Researcher: The target is a bacterial protein containing a polymerase beta nucleotidyltransferase domain, and the binder is a nanobody.

Target sequence: MTMTLSSEKLSRMAAYQERLQREKVDALAIRKGQALEEVQVLVGKFLLADSGITKIILFGSLARDDVSSLDSDIDLAVACSNEHFLALVAIAQDSPFKVDLVELSTADNRIKDAIAREGMVLYEK

Starting nanobody: QVQLQESGGGLVQPGGSLRLSCIASGRTFSIFIMGWFRQVPGKERTFVSGIMWVNGNTYYVNSVKGRFTISRDRAKNTVYLQMNSLKPEDTAVYYCAALLLGELTQYWGQGTQVTVSS

The two are predicted to dock like this:
Amino acid sequence: MTMTLSSEKLSRMAAYQERLQREKVDALAIRKGQALEEVQVLVGKFLLADSGITKIILFGSLARDDVSSLDSDIDLAVACSNEHFLALVAIAQDSPFKVDLVELSTADNRIKDAIAREGMVLYEK
Amino acid sequence: QVQLQESGGGLVQPGGSLRLSCIASGRTFSIFIMGWFRQVPGKERTFVSGIMWVNGNTYYVNSVKGRFTISRDRAKNTVYLQMNSLKPEDTAVYYCAALLLGELTQYWGQGTQVTVSS
Repeated sequence: MTMTLSSEKLSRMAAYQERLQREKVDALAIRKGQALEEVQVLVGKFLLADSGITKIILFGSLARDDVSSLDSDIDLAVACSNEHFLALVAIAQDSPFKVDLVELSTADNRIKDAIAREGMVLYEK
Repeated sequence: QVQLQESGGGLVQPGGSLRLSCIASGRTFSIFIMGWFRQVPGKERTFVSGIMWVNGNTYYVNSVKGRFTISRDRAKNTVYLQMNSLKPEDTAVYYCAALLLGELTQYWGQGTQVTVSS
């Protein structure tokens, strides 16, 4: 069929594409909100497990407000002693989200630079 | 209480492989998570990899992903670190660590030296 797109058919096609885009945006916003709620839960659990924590920083796509996938990681850096770090790893592993946990003082320079550019301080003693 | 004994360290060339082992004894029925840390002289110990004891879920720092594999044998109370594609930057004393259920402070082994040098 040649494209005899009436203005009505073109309008329906455009409306459908707009609805799909709005649904995607809404789903990502819900996912971002759930991730930020989980971040608050993780901060609380970390502080209960390790009273020696001096700083917790959110970085990565969630800190940049750049969540483009429903599978986006939670990226957290902590300044702590290493006497409780396995407890923090266990907490991160139990999360329904994929959590990447980094010890701040021993992070490589690439990660330290990313934290400096975009990091959001969630806790500081 | 748990006691940890590492073995398997040594001298290898860049690109080589080593397999570390850590045998736990004592209250091993309470092991919750085990892992590996490493330490370069004059610096703090840094986390390398961990494994949840029962379900076997693993975690790695980015610098070792794809090169190191942590595993465990629950019947032998042993955790392993298979280290492949070794680089001079991996040179360190490697320490085994264990966290027991209901505790917050991990137990440490005595360490095993890994040296990667041409």

Where is the site?

Modeller: It centres on a helical stretch of the target from Asn82 to Asp94, with a neighbouring strand around Leu101. Numbering runs sequentially along each chain, without an antibody scheme. All structures and binding effects here are model predictions, with no assay behind them.

Researcher: Take V54G+L104I. The binder's Val54, in CDR2, has no steady contact, while Leu104, in CDR3, rests on the target's Ala49 and makes a backbone hydrogen bond to His84. Is this a predicted improvement or a regression?

Modeller: An improvement, so both substitutions carry forward. Ile104 packs against Ala49 and His84, without that hydrogen bond, and Gly54 makes no steady contact. The branched side chain may fit better, though neither change is isolated.

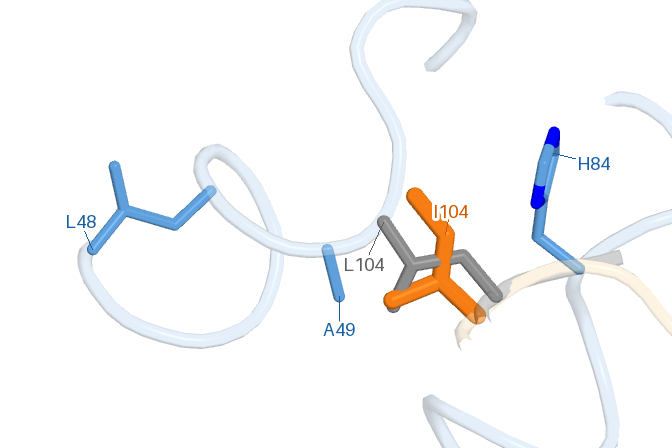
L104I near the target's Ala49 and His84, with the old side chain gray, the new one orange and target residues blue. Dashes in these pictures mark polar contacts in a single prediction; a bond that most other predictions lack is treated as absent in the text.

Researcher: In CDR1, Gly35 grazes the target's Leu86. In CDR3, Gln106 packs against Glu83 and Leu86 and hydrogen-bonds to the backbone of Asn82, Phe85 and Leu86. Will G35E+Q106F engage the target more strongly?

Modeller: No, far less strongly, by prediction, and no reliable pose emerges. Phenylalanine's side chain cannot supply those hydrogen bonds, and glutamate puts charge near a leucine. Either could be responsible.

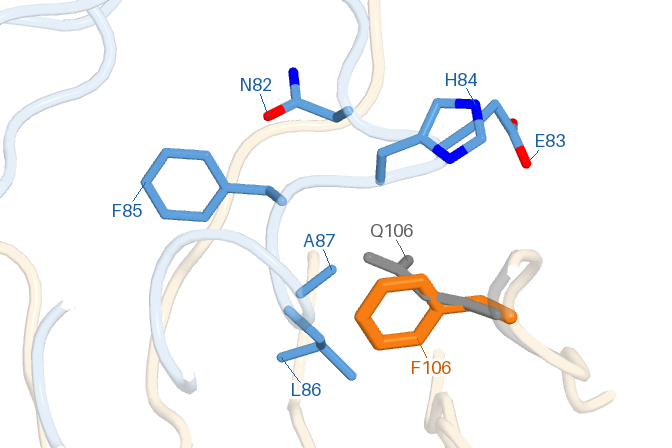
Q106F overlaid on the earlier pose, beside target residues Asn82 to Ala87.

Researcher: G35P+I104V alters that same glycine and the isoleucine lying on the target's Ala49 and His84. How does it compare with the best design so far?

Modeller: It probably underperforms by a wide margin, with no dependable placement on the target. Proline removes a backbone hydrogen-bond donor and may distort the nanobody's strand, but this pair alone cannot separate that from shortening Ile104.

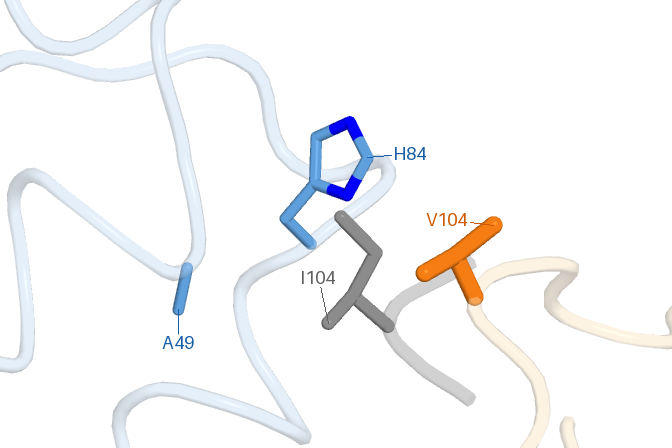
I104V overlaid on the earlier pose, near the target's Ala49 and His84.

Researcher: L99T+I104A changes Ile104 together with CDR3's Leu99, which packs against the target's Leu86 and Ala87. Improvement or regression?

Modeller: A predicted regression. Thr99 only brushes those two residues, and Ala104 hardly reaches His84. The binder's Phe37 also loses Phe85, although Tyr59 gains Gln93. Shrinking both side chains probably gives up too much packing.

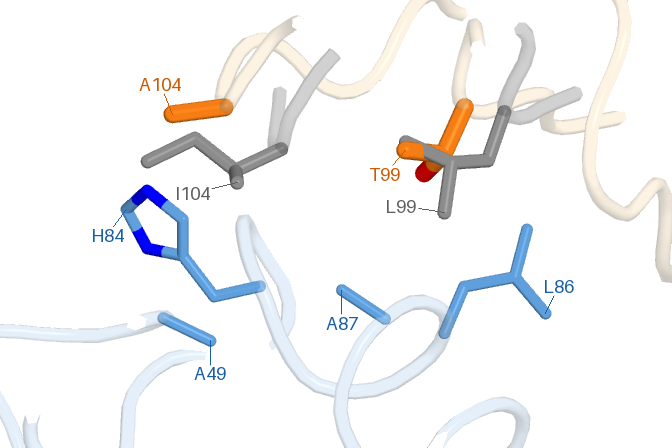
L99T and I104A with the target's Ala49, His84, Leu86 and Ala87.

Researcher: CDR1's Phe32 sits on the target's Ala90, and Leu99 on Leu86 and Ala87. Will F32Y+L99N tighten binding?

Modeller: Yes, it is expected to, and this becomes the best design so far. Tyr32 keeps Ala90 and adds packing and a hydrogen bond with Asp94, plausibly through its hydroxyl. Asn99 holds only Ala87. Elsewhere, Tyr59 gains Gln93, while Phe47 loosens from Leu86 and Ile104 from His84. The new bond may help, but the credit belongs to the pair.

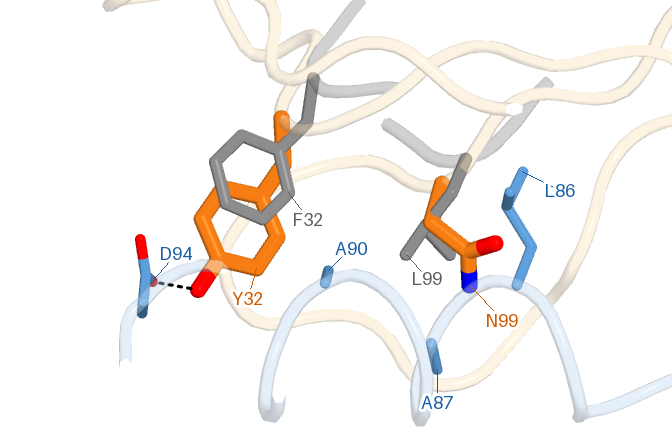
F32Y and L99N with the target's Leu86, Ala87, Ala90 and Asp94.

Researcher: Ile104 now only skims the target's Ala49 and His84, and its neighbour Thr105 has no steady partner. How does I104V+T105S fare?

Modeller: It probably matches the best design so far and is not kept. Val104 packs against Ala49, and Ser105 stays free. In the framework, Phe47 regains Leu86, while Phe37 loses Asn82 and Trp108 its hydrogen bond to Glu83. Valine seems acceptable, which points toward proline as the trouble in G35P+I104V.

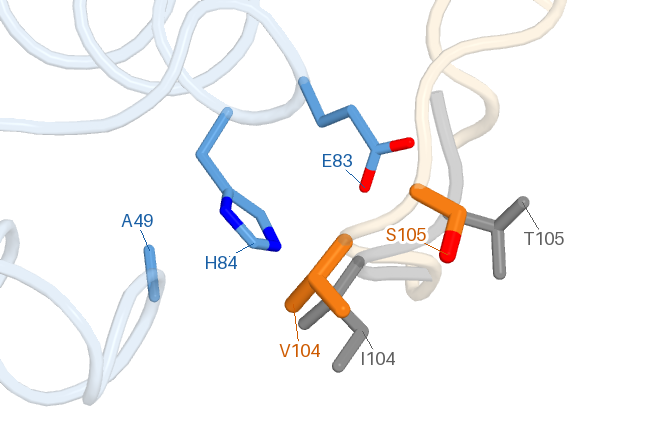
I104V and T105S near the target's Ala49, Glu83 and His84.

Researcher: CDR2's Tyr59 lies against the target's Val89 and Gln93, and hydrogen-bonds to Asp100 and the Leu101 backbone. Is Y59I an improvement or a regression?

Modeller: Neither; it is predicted to perform on par, so tyrosine stays. Ile59 drops both hydrogen bonds but retains Val89 and Gln93, and Phe47 picks up Leu86. Packing may matter more here than the polar links.

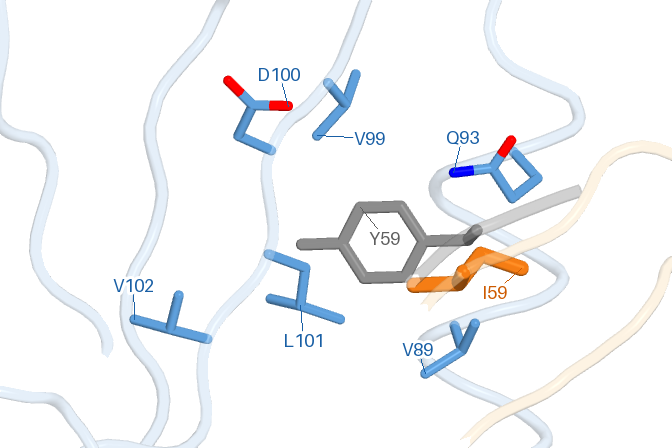
Y59I beside the target's Val89, Gln93, Asp100 and Leu101.

Researcher: Ile33, in CDR1, contacts the target's Leu86, Val89 and Ala90. Will I33F give a stronger hold?

Modeller: No, a much weaker one is predicted, without a trustworthy pose. This substitution stands alone, so being hydrophobic is evidently not enough. The ring is probably too bulky for the space isoleucine fills against the helix.

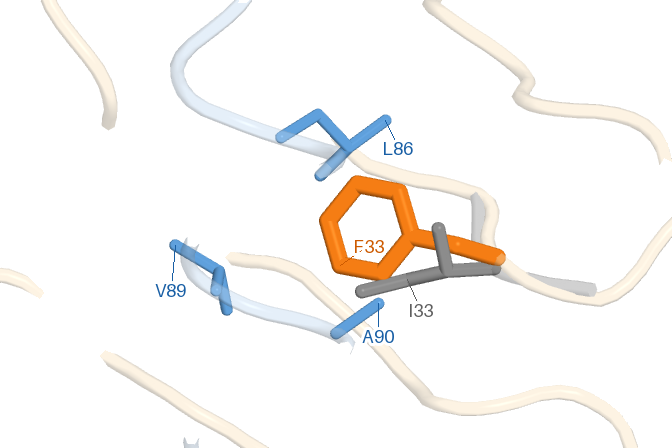
I33F overlaid on the earlier pose, with the target's Leu86, Val89 and Ala90.

Researcher: CDR2's Met52 packs against the target's Ala90 and Gln93, and the binder's Asn99 against Ala87. How does M52A+N99D compare?

Modeller: It probably falls far short, and the model cannot settle on a complex. Alanine lacks methionine's reach, while aspartate brings a charge to a nonpolar patch. Their shares of the loss are unknown.

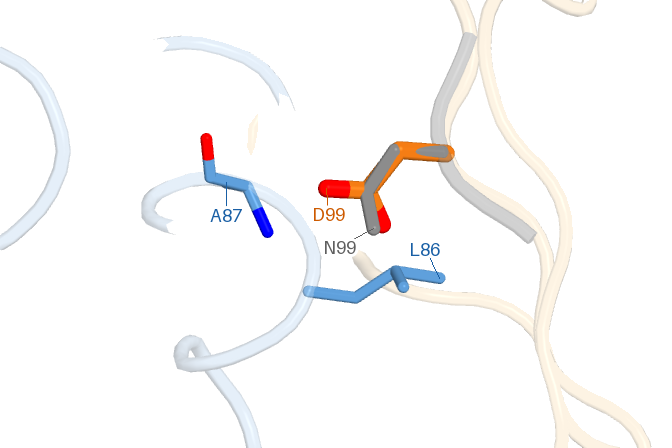
N99D overlaid on the earlier pose, near the target's Leu86 and Ala87.

Researcher: Tyr32 touches the target's Ala90 and Asp94, hydrogen-bonding to the latter, and CDR2's Gly50 just reaches Leu86. Is Y32L+G50A a step forward or back?

Modeller: Neither; predicted binding is about level, and it is not adopted. Leu32 keeps Ala90 but gives up Asp94, while Ala50 lightly touches Leu86 and Val89. The Asp94 bond appears dispensable, unless the added methyl group compensates.

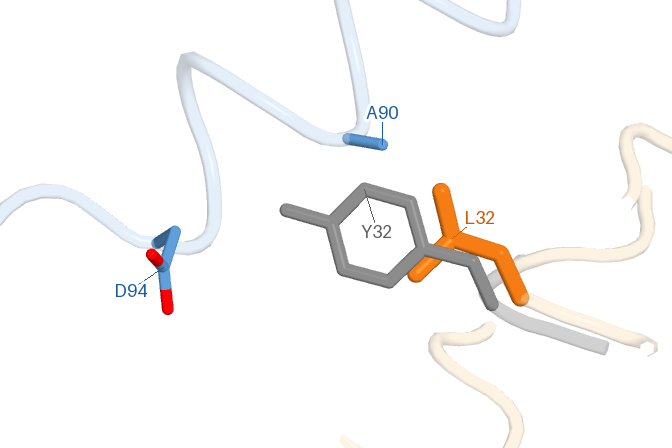
Y32L beside the target's Ala90 and Asp94.

Researcher: Y59W+A97S replaces the tyrosine that spans the target's Val89, Gln93, Asp100 and Leu101, plus a CDR3 alanine that grazes Leu86. Will it engage more strongly?

Modeller: No, it is modelled as far weaker. Trp59 packs against those four residues and the target's Val99, but without the hydrogen bonds, and Ser97 still grazes Leu86. Binder contacts around Asn82 and Glu83 reshuffle. Since Y59I tolerates losing the same bonds, the contacts do not readily explain this drop. Tryptophan's bulk or a poorly accommodated serine hydroxyl might.

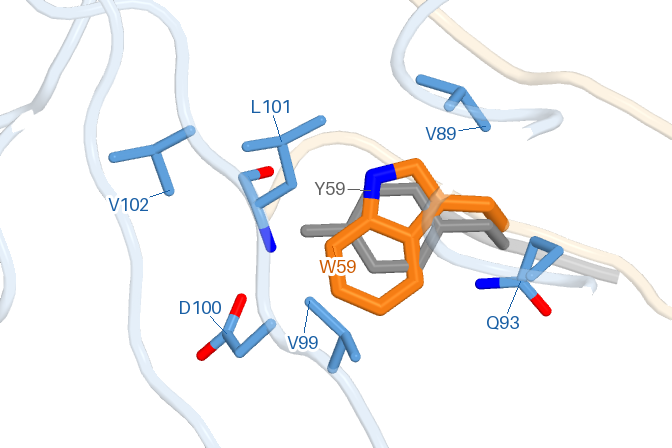
Y59W with the target's Val89, Gln93 and Val99 to Val102.

Researcher: How does A97W alone compare, given Ala97's light contact with the target's Leu86?

Modeller: It probably underperforms badly, with no credible binding pose. A light contact need not mean spare room: tryptophan likely crowds either the target helix or the nanobody's own side chains.

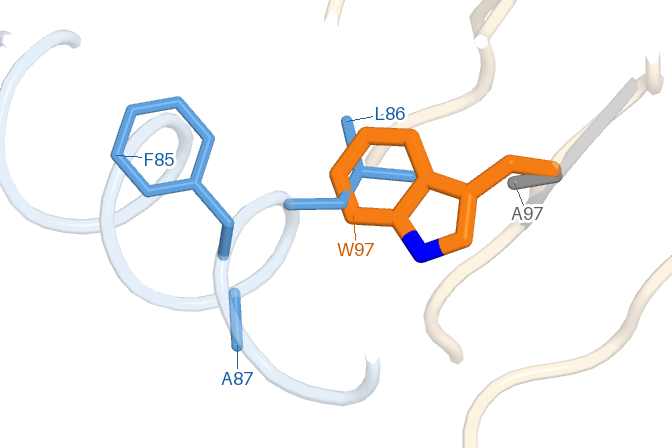
A97W overlaid on the earlier pose, near the target's Phe85, Leu86 and Ala87.

Researcher: Gly35 lightly touches the target's Leu86, as Ile104 does Ala49 and His84. Is G35P+I104R an improvement or a regression?

Modeller: A large predicted regression, with the placement left uncertain. Both variants containing Pro35 behave this way, so proline is the common suspect, and little can be concluded about arginine at 104.

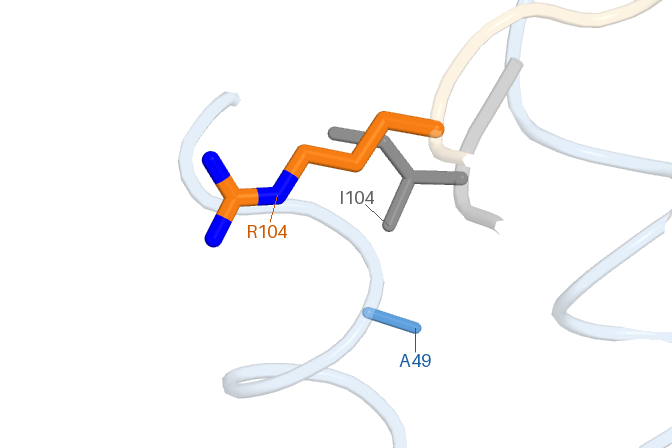
I104R overlaid on the earlier pose, near the target's Ala49.

Researcher: Gln106 currently packs against the target's Glu83 and Leu86 and hydrogen-bonds to the backbone of Asn82 and Leu86. Will Q106N strengthen the interaction?

Modeller: Yes, according to the prediction, and it becomes the best design so far. Asn106 bonds to the Glu83 backbone and keeps Leu86. The binder's Glu44 gains a hydrogen bond to Asn82, Phe47 regains Leu86, and Phe37 shifts from Asn82 to Glu83, though Trp108 loses its bond to Glu83. The shorter amide may let the framework seat better against the helix.

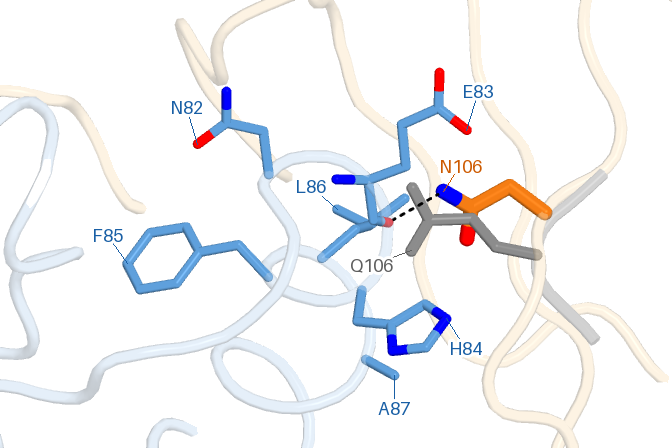
Q106N beside target residues Asn82 to Ala87.

Researcher: Ile104 now rests on the target's Asp50 and His84, with Asn106 on Glu83 and Leu86. How does I104G+N106S compare?

Modeller: It probably underperforms. Gly104 merely brushes Glu83, His84 and Ala87, and Ser106 has just a backbone-to-backbone bond with Glu83. Thr105 picks up His84, but packing is lost between Tyr32 and Asp94, Phe37 and Glu83, and Asn99 and Ala87. Two smaller residues likely leave CDR3 with too little grip.

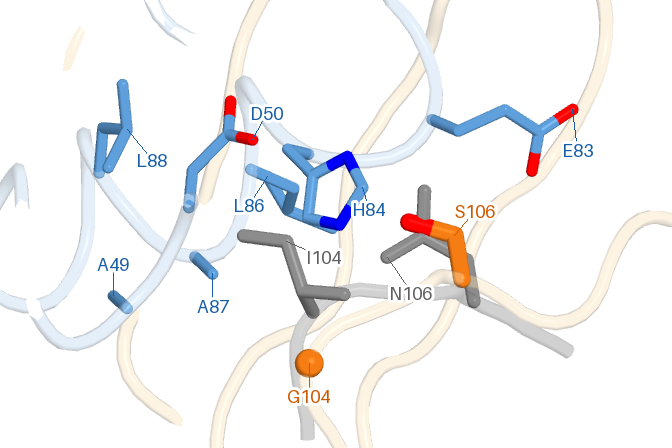
I104G and N106S near the target's Asp50, Glu83, His84 and Leu86.

Researcher: I33K+T58S changes the isoleucine on the target's Leu86, Val89 and Ala90, and a CDR2 threonine at the edge of Gln93. Better or worse?

Modeller: Much worse in the prediction, with no convincing complex. Burying lysine's charge against three nonpolar residues seems the likelier cause, although the milder T58S is not assessed separately.

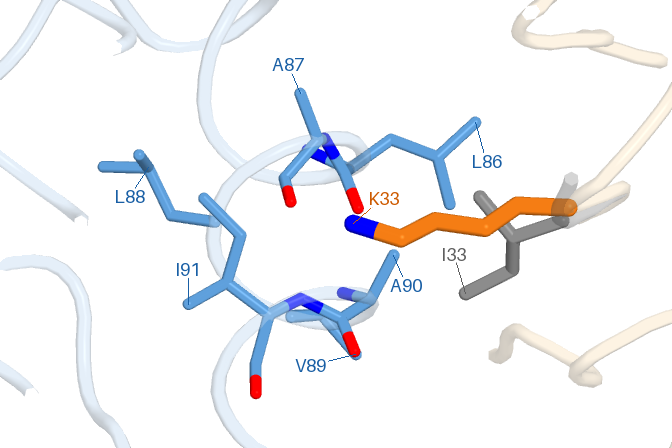
I33K overlaid on the earlier pose, beside target residues Leu86 to Ile91.

Researcher: Met52 covers the target's Ala90 and Gln93, and Asn99 now meets both Leu86 and Ala87. Will M52S+N99F engage more strongly?

Modeller: No, far weaker binding is expected, and no pose is well supported. Both variants that shorten Met52 fare poorly, suggesting its reach matters. Each also changes position 99, however, where phenylalanine may be too large.

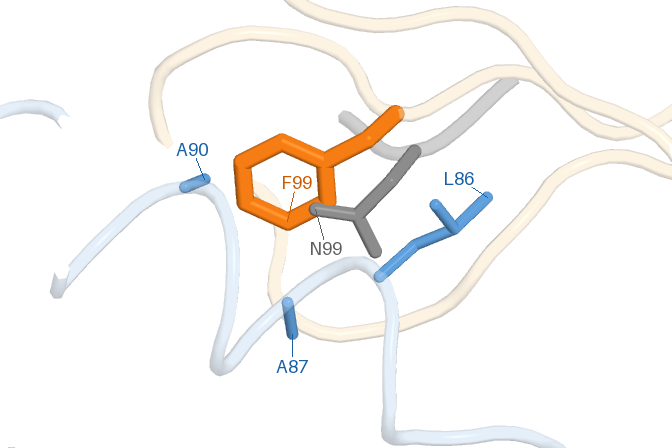
N99F near the target's Leu86, Ala87 and Ala90.

Researcher: Gly35 and Gly50 each make slight contact with the target's Leu86. How does G35D+G50R compare?

Modeller: It probably does far worse, lacking any reliable pose. Two charged side chains would have to fit beside a leucine where there were none, so crowding and the cost of shedding water are both plausible.

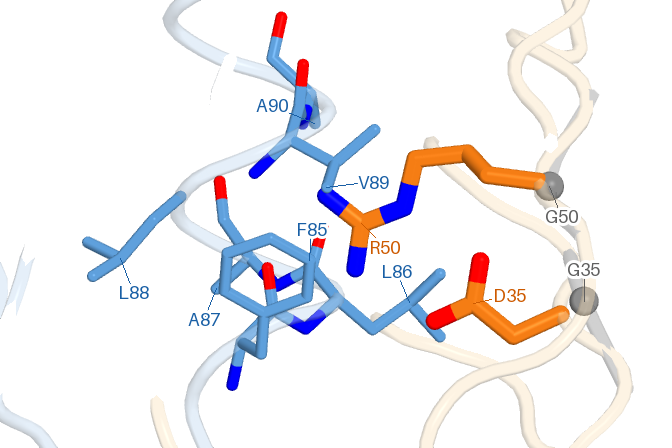
G35D and G50R overlaid on the earlier pose, beside target residues Phe85 to Ala90.

Researcher: Which design comes out best overall?

Modeller: The one carrying F32Y+V54G+L99N+L104I+Q106N. It is predicted to bind far better than the start, with a confidently modelled interface.

Final sequence: QVQLQESGGGLVQPGGSLRLSCIASGRTFSIYIMGWFRQVPGKERTFVSGIMWGNGNTYYVNSVKGRFTISRDRAKNTVYLQMNSLKPEDTAVYYCAANLLGEITNYWGQGTQVTVSS

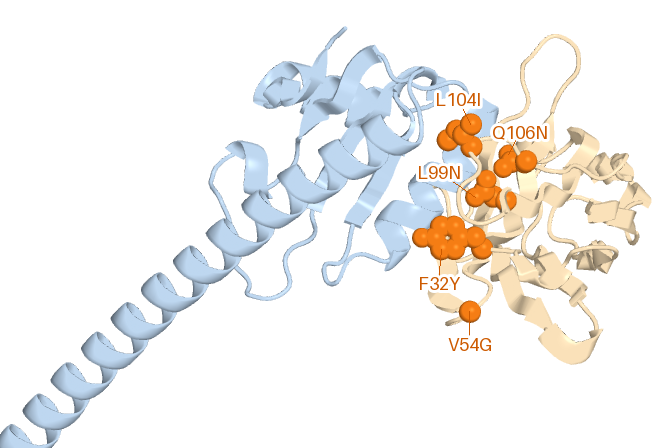
The final complex, with the target pale blue, the binder pale orange and side chains differing from the start as orange spheres.

Researcher: What does this target want from a binder?

Modeller: The predictions favor close nonpolar coverage of the target's Phe85, Leu86, Val89 and Ala90, supplied by the binder's Ile33, Met52 and framework residues Phe37 and Phe47. Polar contacts hold the start of that helix: Glu44 and Arg45 bond to Asn82, Arg45 forms a salt bridge with Glu83, and Asn106 bonds to Glu83's backbone. Asparagine's advantage over glutamine at 106 is the only gain traced to one substitution.

The edges look more forgiving. Binder position 59 accepts tyrosine or isoleucine. In paired substitutions, 32 accepts tyrosine or leucine, 104 isoleucine or valine, and asparagine suits 99.

The predictions favor keeping positions 35, 50 and 97 small, and disfavor a ring at 33 or 97. With less certainty, because the changes come in pairs, they also argue against proline at 35, charge facing Leu86, and trimming Met52 or Ile104 to a very small residue.